# Shaping a minibinder against the helical face of a DUF1318 protein

A lone tyrosine, the only aromatic residue at the site, sits among the aliphatic and polar side chains of a largely helical surface. That surface belongs to the target, a DUF1318 domain-containing protein from Enterobacterales, and the binder is a 90-residue miniprotein. All structures and effects on binding described here are computed rather than measured.

Target sequence: MKAIYAGITAFFLLFSSASWALTLQDAKRQGLVGETLSGYLAPVNESAQAKEFADKINQARLEQYKKVAEQNGLRTEDVAKMAGKKLIDRAPSGEYVKGINGLWLKK

Starting binder: MSILEILLKEFKEKVKERLGRDLTEENEKIAKEVIEKEMENPDSEEALPAKAILLLDFAGVFGENEEEEIDFDKINDIFKDIMEIYKELQ

Predicted complex (target, then binder):
């Protein structure tokens, strides 16, 4: 049984990307999602798993951006854009970021 | 020690006391920028972008700290107290 799956990555998304086990750091390292100038993650490839993961993280981020915006008299969108710039600037080598032209760049 | 250095030291101590946290090197750099801008013009909005980034950094958005619920009112109150100290040092 174990030897059978050794030549197959068929469970690639189901086993290696179980939603409760996948961290944001792992998702970015694997190129599943990437940072954008808007301050939100986008799927690098439009897989359902990448979209679901990005949506979950982005929901949590939106709540943080709203709280910070309210505390400082800023617009939520402007806080998100400031965060996005910083997240892109700090992204380590090998991660994907989405540039101004909407194109993916691998850091 | 300059006035800015005194105020930054007070900020670090109050964060430790009220939030139980030490500042990272990045936290300290951003907080210094906020304090500098507020010293130049206390009613100016010039410090707000840096303050927003600092709050997000404390909340763990940038991955330097473990993500946690942060009472942003406490941080803003600390900055208010720092500016009161500044007024007394004139």
């Amino acid at each position: 049984m174990k030897a059978i799956y050794a030549g197959i990555t068929a469970f690639f998304l189901l086993f290696s990307s179980a939603s409760w086990a996948l961290t944001l750091q792992d998702a970015k390292r694997q190129g599943l999602v990437g940072e954008t100038l808007s301050g939100y993650l986008a799927p690098v490839n439009e897989s359902a798993q990448a979209k679901e993961f990005a949506d979950k993280i982005n929901q949590a981020r939106l709540e943080q951006y709203k709280k910070v915006a309210e505390q400082n008299g800023l617009r939520t969108e402007d806080v998100a854009k400031m965060a996005g710039k910083k997240l892109i600037d700090r992204a380590p080598s090998g991660e994907y970021v989405k540039g101004i032209n909407g194109l993916w760049l691998k850091k | 020690m300059s006035i800015l250095e005194i105020l930054l030291k007070e900020f670090k101590e109050k964060v430790k006391e009220r939030l139980g946290r030490d500042l990272t090197e990045e936290n300290e750099k951003i907080a210094k920028e906020v304090i500098e801008k507020e010293m130049e013009n206390p009613d100016s909005e010039e410090a707000l972008p840096a303050k927003a980034i600092l709050l997000l950094d404390f909340a763990g958005v940038f991955g330097e700290n473990e993500e946690e619920e942060i009472d942003f009112d406490k941080i803003n109150d600390i900055f208010k107290d720092i500016m009161e100290i500044y007024k007394e040092l004139q």

At the outset, the binder's helix 3 lies across target Tyr65, Val68 and Met82. The following loop reaches toward target Leu87 and Arg90, while helix 4 meets target Gln71. Each mutant is built on the current lead, the best design so far, and compared with it. Changes always refer to the binder.

## Helix 3 and the aromatic contacts

L48R+P49L+A52Y is expected to reduce affinity sharply. All three positions lie in helix 3, where Pro49 rests on target Met82, Leu48 grazes target Asn72 and Leu74, and Ala52 lightly meets those residues and Val68. The mutant cannot be placed reliably on the target, so its contacts are unknown, though tyrosine may be too large for the alanine's space.

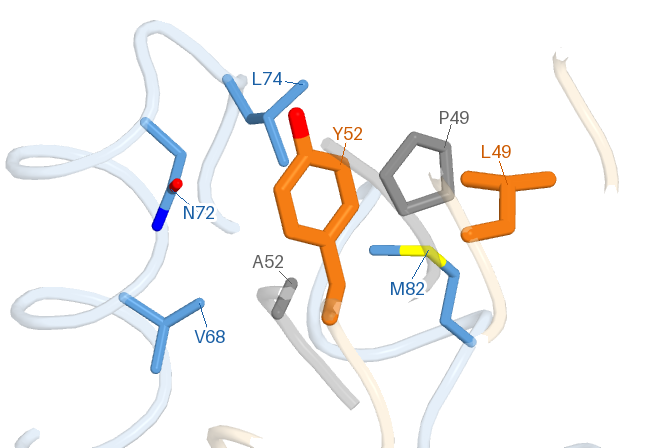
A52Y and P49L near target Val68, Asn72, Leu74 and Met82, with old side chains gray, new ones orange and target residues blue. These views use one predicted model apiece and draw its polar contacts as dashes; a bond that most other predictions lack is treated as absent in the text.

A large loss of affinity is also expected from P49L+A52F+F62L. It puts another ring at position 52 and shrinks the loop's Phe62, which covers target Ala83, Lys86 and Leu87. No dependable binding mode emerges, leaving crowding in one place and lost coverage in the other as possibilities.

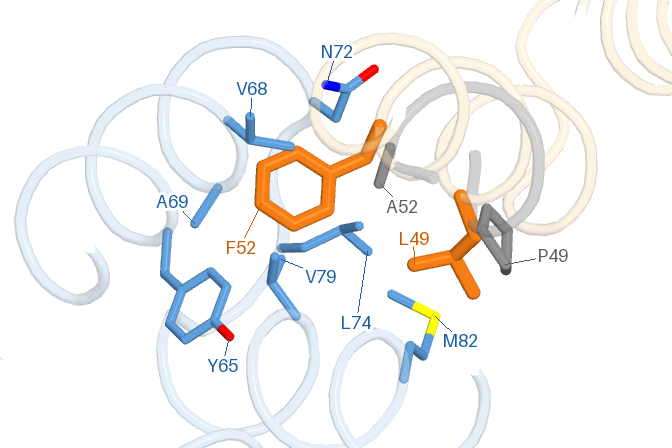
A52F and P49L, overlaid on the starting pose, near target Val68, Leu74 and Met82.

F62H+F72L is expected to lower affinity greatly. Histidine brings a polar ring to the loop's greasy contact, while leucine replaces the helix 4 ring lying against target Lys67, Val68 and Gln71. The modelled placement is too uncertain to show which matters.

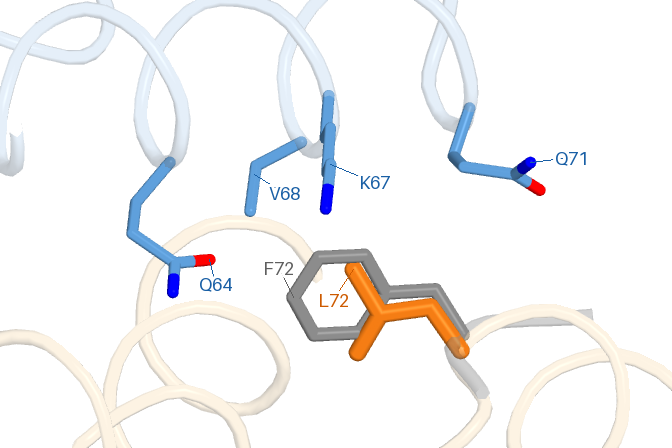
F72L, overlaid on the starting pose, beside target Gln64, Lys67, Val68 and Gln71.

With A59Y+F62D, expected affinity again falls steeply. Ala59 in helix 3 only brushes target Gln64, and the mutant yields no trustworthy complex. A charge facing target Ala83 and Leu87 is plausibly costly, but the added tyrosine could also interfere.

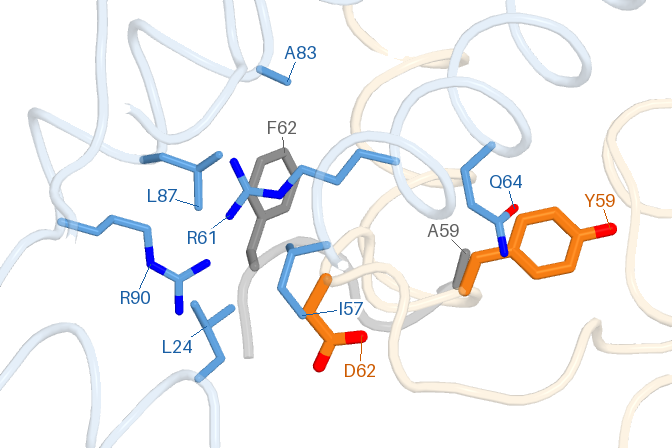
F62D and A59Y, overlaid on the starting pose, among target Gln64, Ala83, Leu87 and Arg90.

## Around the target's Val68 and Gln71

L55M+F72L is expected to enhance affinity. In helix 3, Leu55 touches only target Val68, whereas the longer, flexible methionine also reaches Gln71 and Asn72. The binder's Leu72 keeps the phenylalanine's partners, although Leu56 loses target Gln64. The added reach may explain the gain, and F72L alone seems unlikely to account for its earlier failure beside F62H. This mutant becomes the current lead.

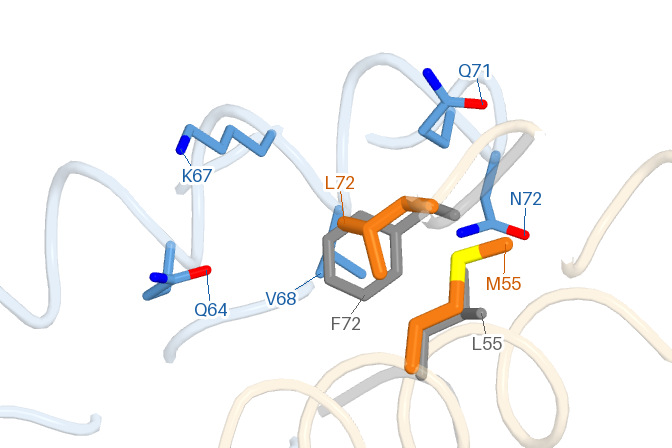
F72L and L55M against target Lys67, Val68, Gln71 and Asn72.

For M55T+N76Q, the expectation is much lower affinity. The short threonine retains only target Val68. In helix 4, Asn76 hydrogen bonds to the side chain and backbone of target Gln71; glutamine leans against that residue and bonds to target Asn72 instead. The binder's Leu72 also leaves Val68 and Gln71, suggesting that the whole patch loosens.

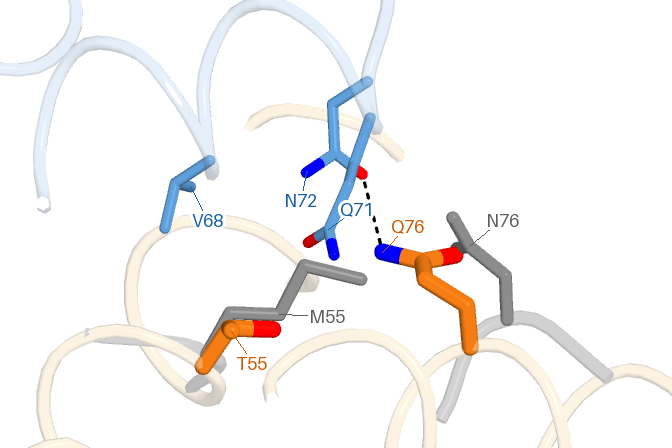
M55T and N76Q facing target Val68, Gln71 and Asn72.

A52F+L72M is expected to reduce affinity substantially. Phe52 presses against target Val68, Asn72, Leu74 and Met82, which alanine only skims. However, the binder's Met72 keeps only Val68, and Met55 loses target Gln71. The ring may wedge the surfaces apart, a reading consistent with both earlier aromatic changes at position 52.

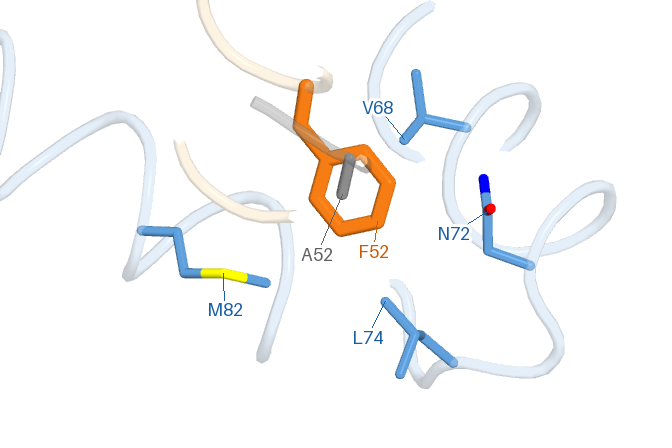
A52F among target Val68, Asn72, Leu74 and Met82.

## The loop between helices 3 and 4

Expected affinity drops a long way with F62I+E64R. Ile62 keeps the ring's partners and adds a backbone hydrogen bond to target Arg90. The binder's Glu64, by now resting on target Gln25, becomes an arginine that pairs with target Glu95 but approaches the positive Lys28. Across the interface, Met55 and Leu72 both lose target Gln71, so a shifted fit may outweigh the new polar contacts.

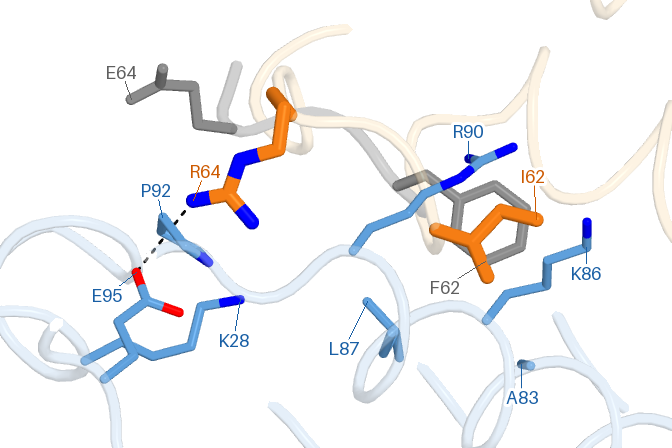
F62I and E64R near target Lys28, Lys86, Leu87, Arg90 and Glu95.

V61L+E67F+I70V is expected to raise affinity. Leu61 trades the valine's contact with target Gln64 for the hydrophobic Ala83 and Leu87. The binder's Glu67 has no stable partner, but phenylalanine there lies over target Ala60, Arg61 and Gln64. Position 70 makes no lasting contact before or after. Burying more nonpolar surface through the loop is the likely benefit, and all three changes enter the current lead.

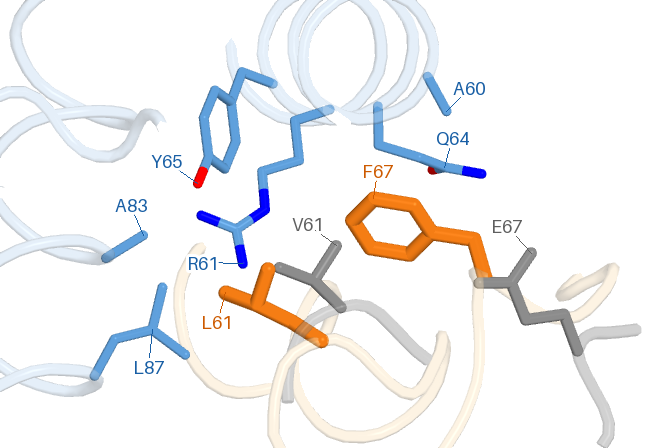
V61L and E67F beside target Ala60, Arg61, Gln64, Ala83 and Leu87.

## From the target's Leu74 to Tyr65

L48V+P49F+F67V is expected to leave affinity about the same. Val48 settles against target Leu74, and Phe49 extends the proline's Met82 contact to target Leu74 and Asp78. In the loop, Val67 retains only target Gln64. Gains at one end may offset losses at the other, and the current lead stays.

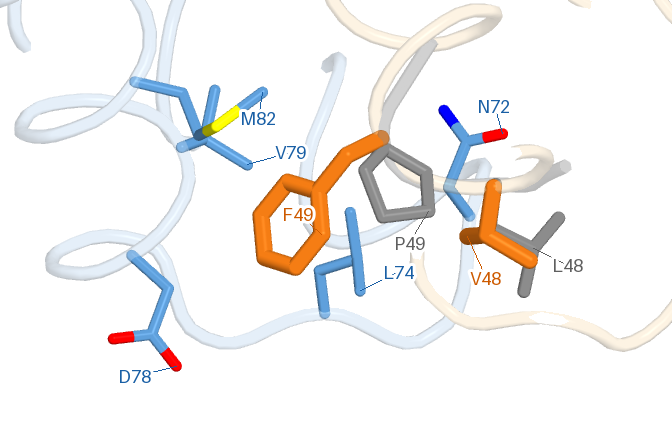
P49F and L48V near target Asn72, Leu74, Asp78 and Met82.

A severe reduction in affinity is expected for L56P+E66R. Leu56 in helix 3 nestles against target Gln64, Tyr65 and Val68, while the loop's Glu66 just grazes target Ile57. The mutant has no credible modelled placement. Proline lacks a backbone amide hydrogen and may distort the helix, though the charge reversal could contribute.

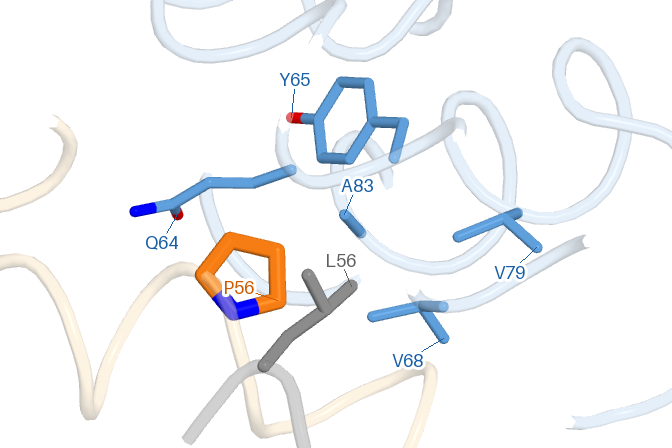
L56P beside target Gln64, Tyr65, Val68 and Val79.

L56V+F67L is expected to reduce affinity. Val56 holds target Tyr65 and Val68 but falls short of Gln64, while the binder's Leu67 keeps all the ring's partners. Both side chains are smaller and probably bury less surface, and valine is also less comfortable in a helix.

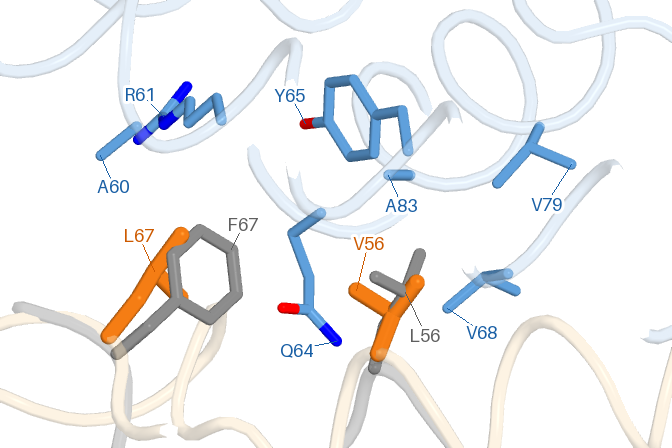
L56V and F67L against target Ala60, Arg61, Gln64, Tyr65 and Val68.

With L48R+P49K, affinity is expected to improve. Where Leu48 makes only glancing contact, arginine lies along target Asn72 and hydrogen bonds to its backbone. Lys49 keeps target Met82 and adds Leu74. Long side chains may suit this edge because their carbon stems can cover the surface while their charged tips stay near water. Both changes join the current lead, and the earlier failure of a mutant containing L48R probably owes more to its companions.

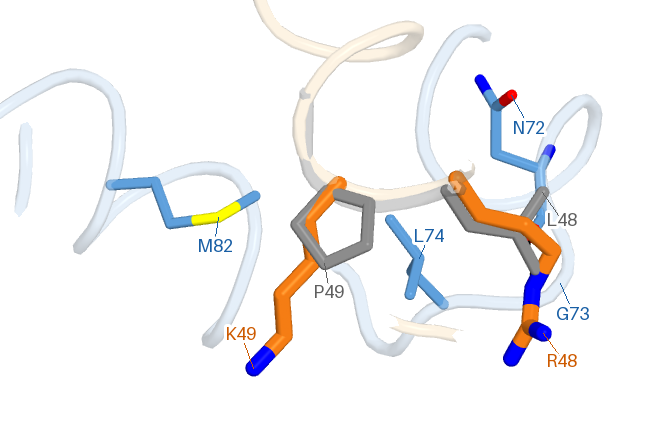
L48R and P49K alongside target Asn72, Gly73, Leu74 and Met82.

## The hydrophobic center and its charged rim

L56S+E66N+F67M is expected to weaken affinity. Ser56 loses target Tyr65 and scarcely reaches Gln64 and Val68. In the current lead, Glu66 touches target Leu24 and forms a salt bridge with target Arg61; asparagine does neither. Met67 preserves the phenylalanine's partners, so the other two changes are the likelier causes.

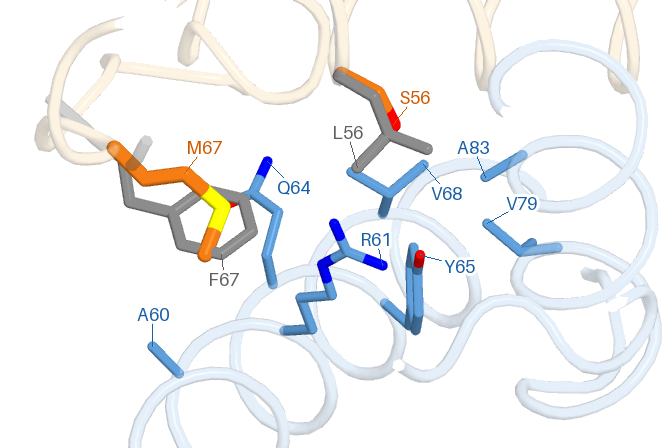
F67M and L56S near target Arg61, Gln64, Tyr65 and Val68.

Far lower affinity is expected of E26R+L56W. Glu26 in helix 2 forms salt bridges with target Lys86 and Arg90, and arginine replaces them with a positive charge close to Arg90. Trp56 gives up target Gln64 while reaching Val79, Met82 and Ala83. Repulsion, excess bulk or both could be responsible.

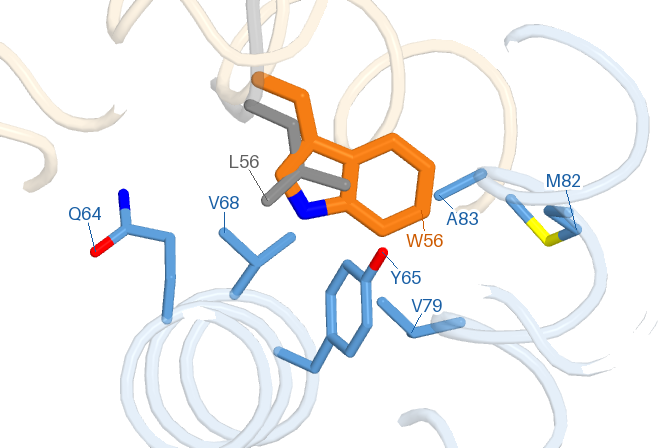
L56W among target Tyr65, Val68, Val79, Met82 and Ala83.

L61R+F67M+N76Q is expected to have little effect on affinity. Arginine at binder position 61 loses target Tyr65, keeps Leu87 and hydrogen bonds to Gln64, but sits close to the target's own Arg61. Met67 retains only target Ala60. Gln76 bonds to target Asn72 and the Gln71 backbone, where asparagine now makes only faint contact. The new bonds may balance the losses, and the current lead is kept.

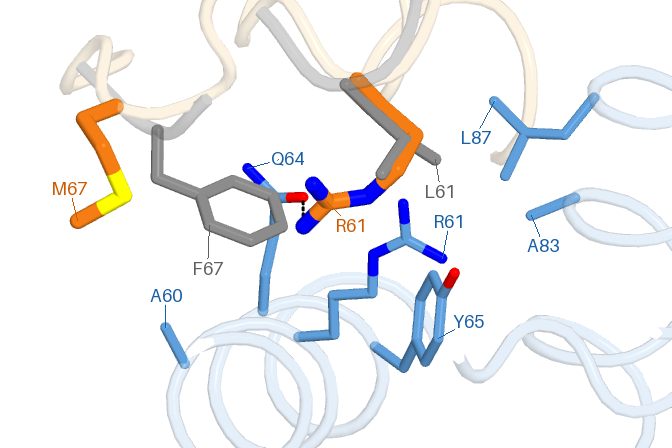
L61R and F67M beside target Ala60, Arg61, Gln64, Tyr65 and Leu87.

M55T+F62Y is expected to cut affinity heavily. Thr55 loses target Gln71, and the binder's Leu72 slips off Val68, echoing the earlier threonine mutant. Tyr62 still covers target Lys86, Leu87 and Arg90 but lacks the backbone hydrogen bond that Phe62 now makes to Arg90. Both changes fall at positions implicated before, so their shares remain unresolved.

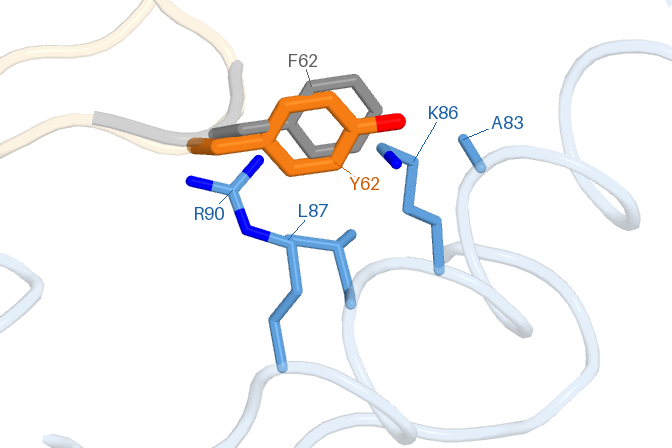
F62Y against target Ala83, Lys86, Leu87 and Arg90.

## The whole interface

The best design carries L48R+P49K+L55M+V61L+E67F+I70V+F72L. Its modelled interface is confident, and its expected affinity is far above that of the starting binder.

Final binder: MSILEILLKEFKEKVKERLGRDLTEENEKIAKEVIEKEMENPDSEEARKAKAILMLDFAGLFGENEFEEVDLDKINDIFKDIMEIYKELQ

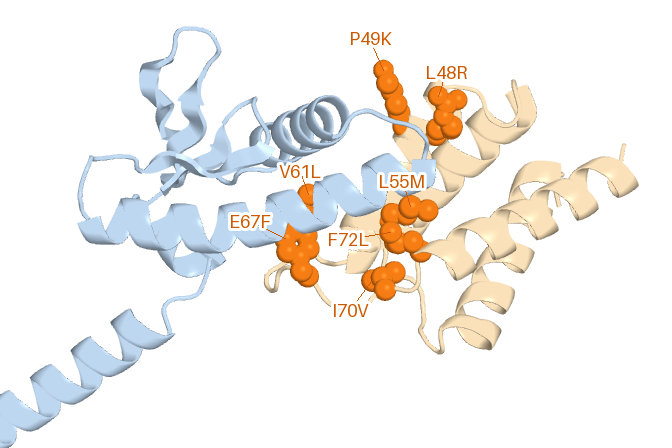
The final complex, with the target pale blue, the binder pale orange and side chains that differ from the start shown as orange spheres.

The predictions favor a closely fitted hydrophobic center over target Tyr65 and Val68. On the binder, that means leucine at 56, a side chain with methionine's reach at 55 and leucine at 72, with alanine kept at 52. Ile53 covers target Met82 and Lys86. In the loop, they favor phenylalanine at 62 against target Lys86, Leu87 and Arg90, supported by Leu61 and Phe67, two positions that appear more tolerant.

At the rim, they favor acidic residues at binder positions 26 and 66 opposite the target's lysine and arginines, long basic side chains at 48 and 49, and Asp73 hydrogen bonding to target Gln71. They argue against rings at 52, threonine at 55, replacing Leu56 or Phe62, and reversing the rim's acidic charges. Since every mutant combines changes, these preferences are inferences from recurring patterns and contacts.